# Mutating a nanobody against a Geomonas sulfate transporter

Target sequence: MDELTIESWQDPAAPGALGMKLTGSVTIAQAAGLKDELVAALGKGKDLKLDVSQVSEIDLTGLQLLEATHRSATLAGKLFCLEIGGNRAYLDTVEAAGFRRHMGCKHDTKNTCIWVGGDY

Starting nanobody: EVQLVESGGGLVQPGGSLRLSCAASGGTSSPDAMGWFRQAPGKEREFVAAIDWGFGVPAYADSVKGRFTISADNSKNTAYLQMNSLKPEDTAVYYCAKLRDGDSFDWGQGTLVTVSS

This is the structural model for those sequences.
Amino acid sequence: MDELTIESWQDPAAPGALGMKLTGSVTIAQAAGLKDELVAALGKGKDLKLDVSQVSEIDLTGLQLLEATHRSATLAGKLFCLEIGGNRAYLDTVEAAGFRRHMGCKHDTKNTCIWVGGDY
Amino acid sequence: EVQLVESGGGLVQPGGSLRLSCAASGGTSSPDAMGWFRQAPGKEREFVAAIDWGFGVPAYADSVKGRFTISADNSKNTAYLQMNSLKPEDTAVYYCAKLRDGDSFDWGQGTLVTVSS
């Protein structure tokens, strides 16, 4: 079973946001555990910044989980932002799975629609 | 066109329970994410709960955590809001919402919930 490490923090200078960093694999094997962490993060009522720059592998299940989290955050009025850092494994999977969109949300001035943008 | 039909509202005593339903029909696919909002007299509409249709990732307003549970039945295109331990402060018109592409919402017509002795 491939490993996933999840780190979380609150920046005292940005008390309205929670940071999370994923390192390793985000596949069907990790989905239940990651879902629990994302549900807990949304439960804190803060915007969420998710760093995926160190994700070594992600599958369709992983992408669908991120999309689900983004949708629930949007309904709750909270931002869900990705820090991709040019991660080719992540970006290539997003494009191959057909998740890339050609235009984002009208109000997404920080490119927080997780399927728009990036250097593909 | 997506149509959202709420049901299950009514009058209930404090401490009681109600279950709201929101059936989605029309449109080109299953709902992506659905939620509940409420508006008390003289107040602005506020978020109550949301759930996505895929993984079932829920979100709740602080005022309802532990008392309300949102769920979805994909086979019926229906979202549910189980409301337990109801308080007079929960009195409001409850609106179902569906996330449209982007950040726009489709809205139901609302169902009244009154919590009174």

The target is a sulfate transporter from Geomonas, possibly just one domain of it. The site is mostly helical, with Lys35, Val39 and Gly43 on one stretch and residues from Thr61 to Ala76 on another. The starting binder lays CDR2 across both stretches, while its Ala33, Phe47, Ala50, Leu99 and Phe105 gather around target Leu75.

Residues are numbered sequentially along each chain, not by an antibody scheme. All structures and changes in binding are computational predictions that no measurement has confirmed. Each variant is made from, and compared with, the baseline, meaning the best design so far.

## A33K/I51E

Binder Ala33 in CDR1 rests against target Arg71 and Leu75, and Ile51 in CDR2 grazes target Ser72. The variant ranks far lower and is dropped. No reliable pose emerges, so its contacts are unknown. Lysine may crowd the interface, or glutamate may disturb a position usually buried in nanobodies.

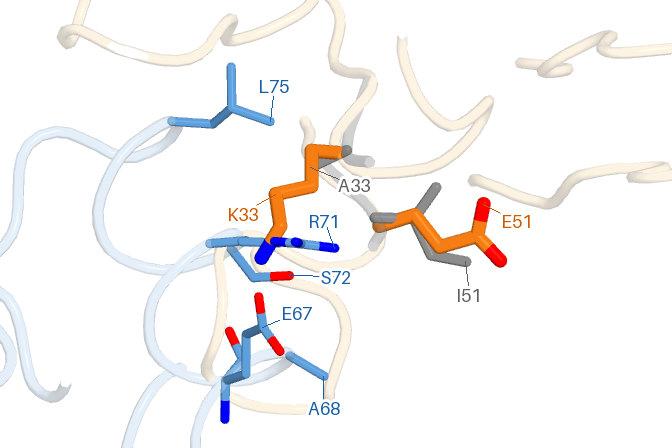
A33K/I51E laid onto the baseline pose near target Arg71, Ser72 and Leu75, with old side chains gray, new ones orange and target residues blue. These views use one predicted model apiece and draw its polar contacts as dashes; the text follows the consensus of the predictions, so the two can differ.

## V57I/G102D

Binder Val57 in CDR2 contacts target Lys35, Ala68 and Thr69, with a backbone hydrogen bond to Ser72. Gly102 in CDR3 has no steady partner. The pair is expected to enhance affinity and becomes the baseline.

Ile57 keeps those contacts and adds packing against target Val39 and Ser72, while Asp102 only brushes target His107. The extra carbon of isoleucine may fill space between the helices, though neither mutation is tested alone.

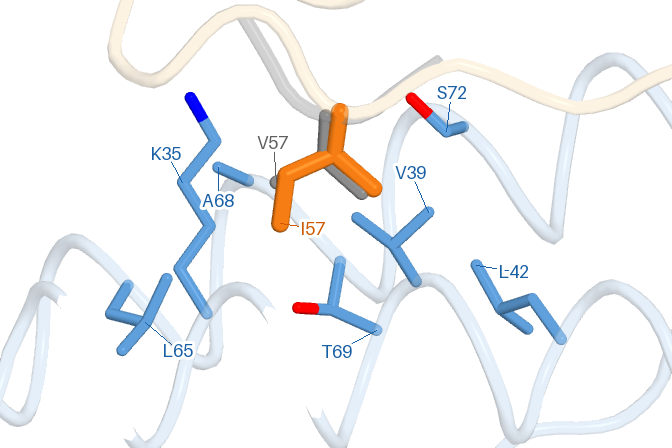
V57I among target Lys35, Val39, Ala68, Thr69 and Ser72.

## D32S/G54D

Binder Asp32 in CDR1, salt-bridged to target Arg71 in the starting design, only grazes it in the baseline. Gly54 in CDR2 makes no lasting contact. This variant ranks higher, and both mutations are carried forward.

Ser32 stays in marginal contact, while Asp54 forms a salt bridge with target Arg71. A carboxylate may be better placed to meet the positive arginine from CDR2, although serine could also contribute.

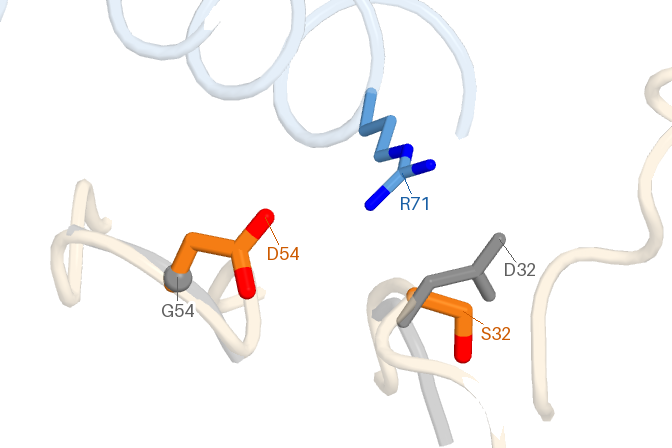
D32S/G54D beside target Arg71.

## D52L/F55S

In CDR2, Asp52 lies against target Ala68 and makes a backbone hydrogen bond to Ser72. Binder Phe55 covers target Thr61, Gln64, Leu65 and Ala68, with a backbone hydrogen bond to Lys35. By the score, the variant is far inferior, and the baseline stands. It cannot be placed with confidence. Losing the broad aromatic surface, the aspartate or both could be responsible.

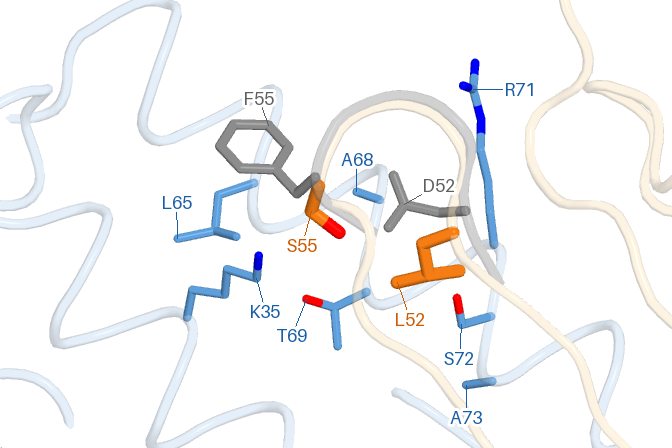
D52L/F55S laid onto the baseline pose near target Lys35, Leu65, Ala68 and Ser72.

## D52Q/I57W

Binder Asp52 and Ile57 both make backbone hydrogen bonds to target Ser72, and the isoleucine nestles among target Lys35, Val39, Ala68 and Thr69. These mutations are expected to reduce affinity sharply and are not kept. The model settles on no dependable pose. Both replacements are larger, so crowding is plausible.

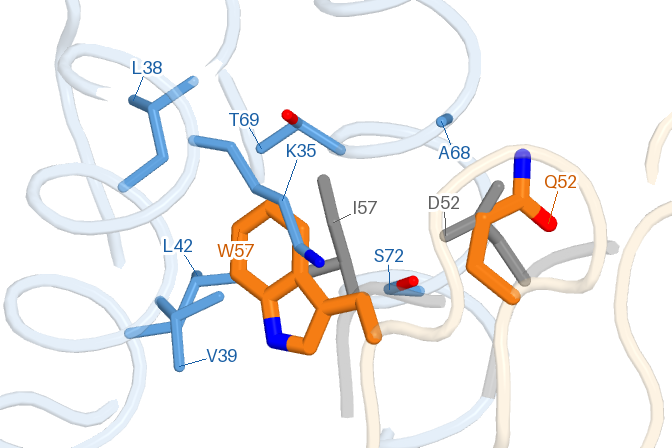
D52Q/I57W with target Lys35, Val39, Ala68 and Ser72.

## P31L/I57Q

Binder Pro31 in CDR1 makes a backbone hydrogen bond to target Arg71, while Ile57 in CDR2 spans the two helical stretches. The variant falls far below the baseline in rank, with no trustworthy pose to inspect. A polar amide may suit the space beside target Val39 poorly, and removing proline may loosen CDR1.

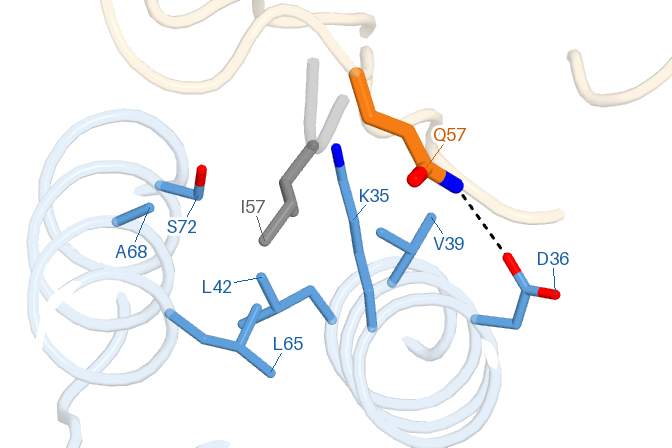
I57Q near target Lys35, Val39, Ala68 and Ser72.

## S32Y/I57S

Binder Ser32 only skims target Arg71, whereas binder Ile57 is well packed. A large reduction in affinity is expected, so the baseline holds. The bound arrangement is again unresolved. Serine probably gives up nonpolar packing at position 57, but the bulky tyrosine may carry its own cost.

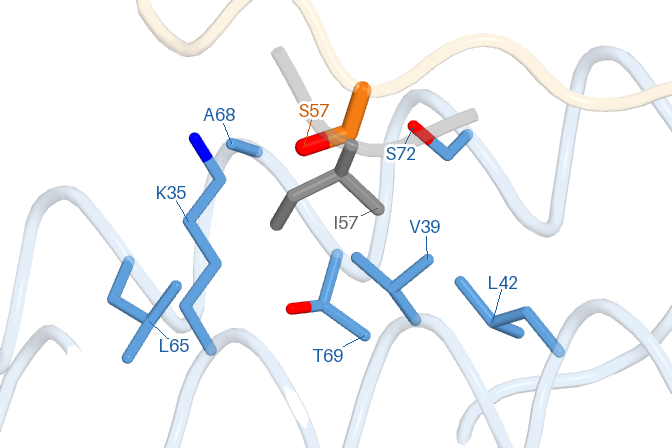
I57S near target Val39, Ala68, Thr69 and Ser72.

## D54E/D101E

Binder Asp54 pairs with target Arg71, and Asp101 in CDR3 makes a backbone hydrogen bond to target Arg101. The variant ranks about level with the baseline and is not adopted.

Glu54 keeps the salt bridge and reaches target Gln64, but also approaches the like charge of target Glu67. Binder Glu101 has no steady contact. Elsewhere, binder Ser32 gains a backbone hydrogen bond to target Arg71, and binder Ile57 loses target Val39. These changes may cancel, with either acid able to serve the arginine.

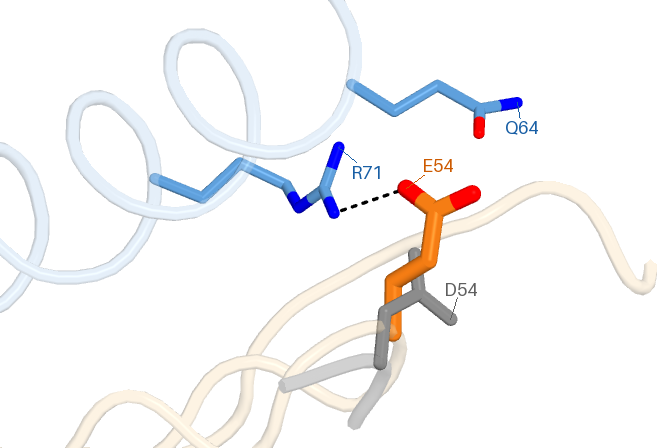
D54E with target Gln64 and Arg71.

## I51T/D101L

Binder Ile51 scarcely reaches target Ser72, and binder Asp101 has its backbone bond to target Arg101. Predicted affinity is essentially unchanged, and the baseline stays.

Thr51 lightly touches target Ser72 and Leu75, binder Leu101 loses the bond, and binder Ile57 gains packing on target Ser72. The bond from position 101 appears dispensable.

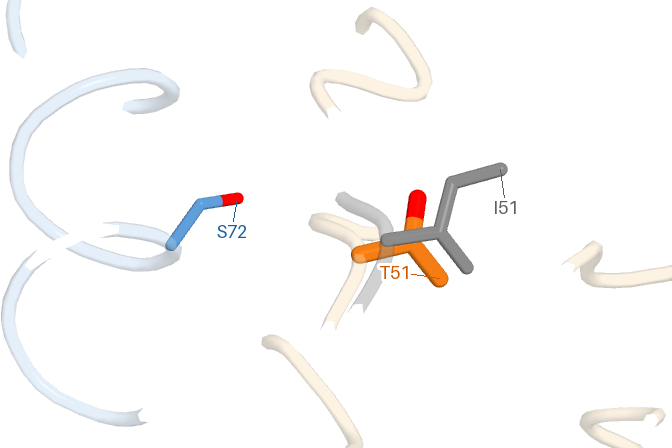
I51T beside target Ser72.

## A33G/I51A

In the baseline, binder Ala33 leans on target Arg71, and binder Ile51 sits at the fringe of target Ser72. Trimming both gives a variant that ranks far lower and is discarded.

Gly33 and Ala51 make only glancing contacts, and framework Phe37 loses target Leu75, though binder Ile57 gains packing on target Ser72. These modest shifts hardly explain so large a drop. The smaller side chains may leave the loops less well supported.

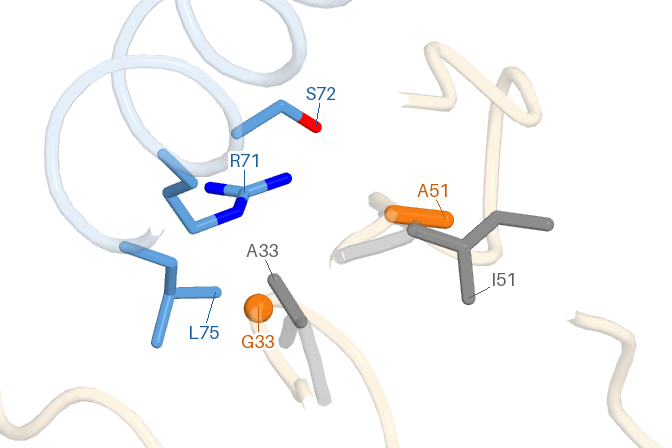
A33G/I51A with target Arg71, Ser72 and Leu75.

## F55I/L99W

Binder Phe55 covers the target patch from Thr61 to Ala68, and Leu99 in CDR3 contacts target Arg71, Thr74 and Leu75. The pair is inferior by the score and is left behind.

Ile55 trades target Thr61 for packing on Lys35, and Trp99 retains only target Leu75. Other contacts rearrange, with binder Asp52 losing its backbone bond despite new packing around target Ser72. Shape seems to matter beyond hydrophobicity at one or both positions.

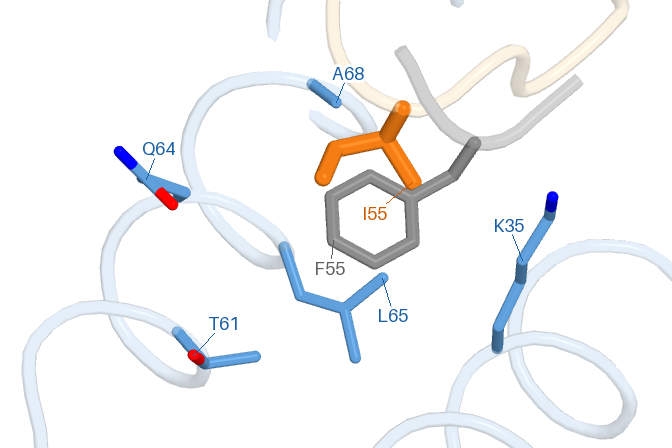
F55I among target Lys35, Thr61, Gln64, Leu65 and Ala68.

## P31I/A33S

Binder Pro31 and Ala33 both engage target Arg71, through a backbone hydrogen bond and packing respectively. The mutations are expected to reduce affinity, leaving the baseline in place.

Ile31 has no steady contact, and Ser33 merely brushes target Arg71 and Leu75. Binder Phe37 loses its packing and binder Asp52 its backbone bond. The original pair may hold CDR1 in a shape that also helps its neighbours seat.

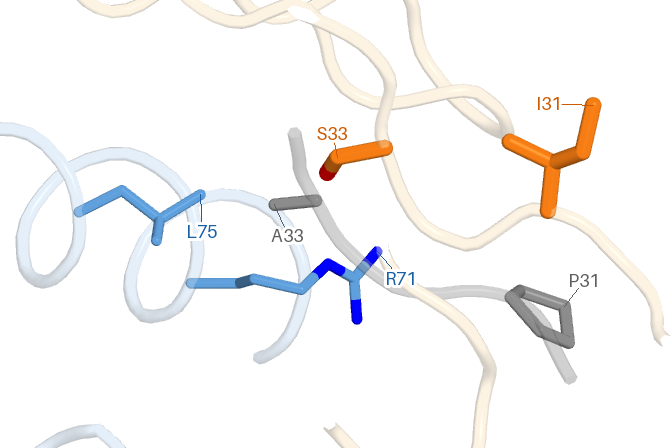
P31I/A33S near target Arg71 and Leu75.

## F55Y/I57L

Binder Phe55 and Ile57 flank target Ala68, with the ring also reaching target Thr61, Gln64 and Leu65. This variant ranks much lower and is rejected.

Tyr55 gains a hydrogen bond to target Gln64 but loses Thr61 and Leu65. Binder Leu57 keeps the isoleucine's contacts and adds target Leu38. The hydroxyl may displace the ring, or leucine's different branching may fit poorly. Conservative substitutions and added contacts do not guarantee a better prediction.

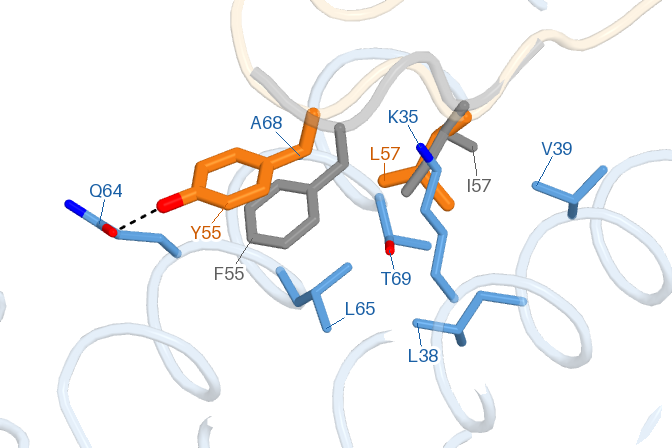
F55Y/I57L with target Leu38, Val39, Gln64, Leu65 and Ala68.

## D101R/F105I

In CDR3, Asp101 has a backbone bond to target Arg101, and binder Phe105 lies against target Leu75. By the score the variant is inferior, so neither mutation is kept.

The new arginine only grazes target Arg71, and Ile105 hardly reaches target Leu75. Binder Ala33, Phe37 and Leu99 lose contacts, while Ala59 and Asp103 gain some. Thinner packing around the target leucine is a possible cause, as is positive charge near the target's arginines.

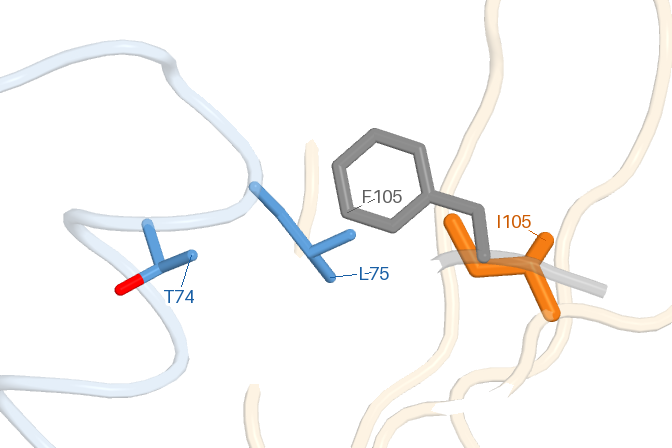
F105I beside target Thr74 and Leu75.

## I57V/D101S

Binder Ile57 contacts target Lys35, Val39, Ala68 and Thr69, and binder Asp101 bonds to target Arg101. The ranking is about the same, and the baseline is retained.

Val57 packs only against target Lys35 but keeps the backbone bond to Ser72. Binder Ser101 has no steady partner, and binder Asp102 picks up target Lys106. Valine seems adequate in this setting, which cautions against crediting the earlier V57I/G102D gain to isoleucine alone.

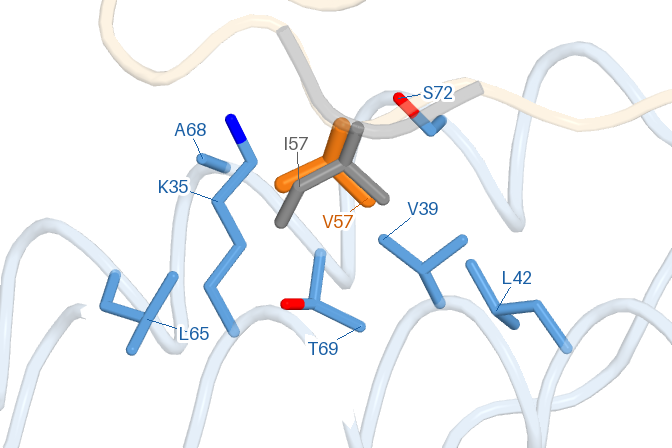
I57V among target Lys35, Val39, Ala68, Thr69 and Ser72.

## D52W/P58V

In CDR2, Asp52 sits against target Ala68 and Ser72, and binder Pro58 touches target Val39. Affinity is expected to be greatly reduced, and the variant is set aside. It yields no convincing pose. Tryptophan may be too large to lie so near the helix, and losing proline may reshape the loop.

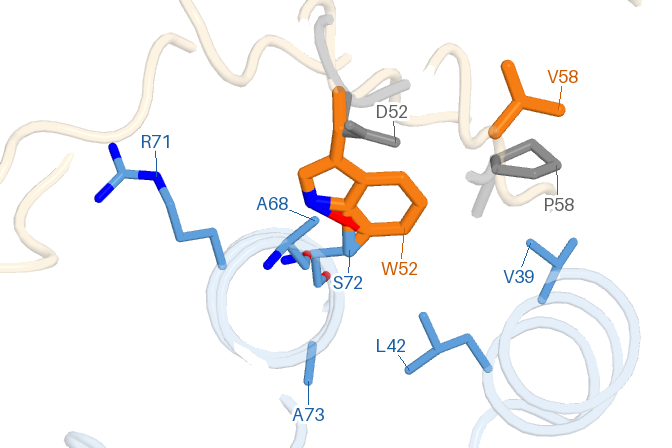
D52W/P58V near target Val39, Ala68, Arg71 and Ser72.

## P31S/S32N

Binder Pro31 holds its backbone bond to target Arg71, which binder Ser32 just touches. The variant ranks lower and does not replace the baseline.

Ser31 and Asn32 both make only faint contact with that arginine, and binder Phe37 loses target Leu75. As with the other replacements of Pro31, a less constrained CDR1 is a reasonable but unproven explanation.

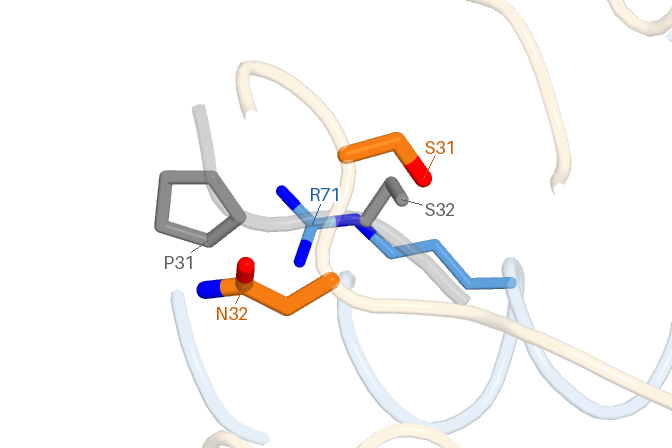
P31S/S32N beside target Arg71, with the baseline binder laid onto the new pose.

## The final design and what the target favors

Best design overall: EVQLVESGGGLVQPGGSLRLSCAASGGTSSPSAMGWFRQAPGKEREFVAAIDWDFGIPAYADSVKGRFTISADNSKNTAYLQMNSLKPEDTAVYYCAKLRDDDSFDWGQGTLVTVSS

It carries D32S/G54D/V57I/G102D and ranks far higher than the starting nanobody. Its interface is predicted with moderate confidence.

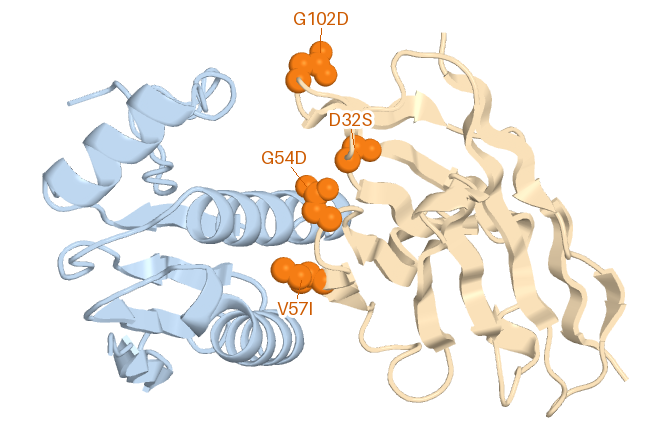
The final complex, with the target pale blue, the binder pale orange and side chains that differ from the start as orange spheres.

Because every variant pairs two mutations, preferences at single positions are inferences. In CDR2, the predictions favor an acidic residue at 54 facing target Arg71, phenylalanine at 55 over target Thr61 to Ala68, and a beta-branched hydrophobic residue, isoleucine or valine, at 57. They also favor keeping binder Asp52, which joins position 57 in backbone hydrogen bonding to target Ser72.

Target Leu75 is best served in these models by a nonpolar surround of binder Phe37, Phe47, Ala50, Leu99 and Phe105, with binder Pro31 and Ala33 holding CDR1 against target Arg71. Binder position 101 appears permissive, accepting glutamate, leucine or serine.

The predictions argue against larger residues at binder position 52, polar or oversized ones at 57, replacing Phe55, Pro31 or Ala33, and disturbing the hydrophobic packing around target Leu75.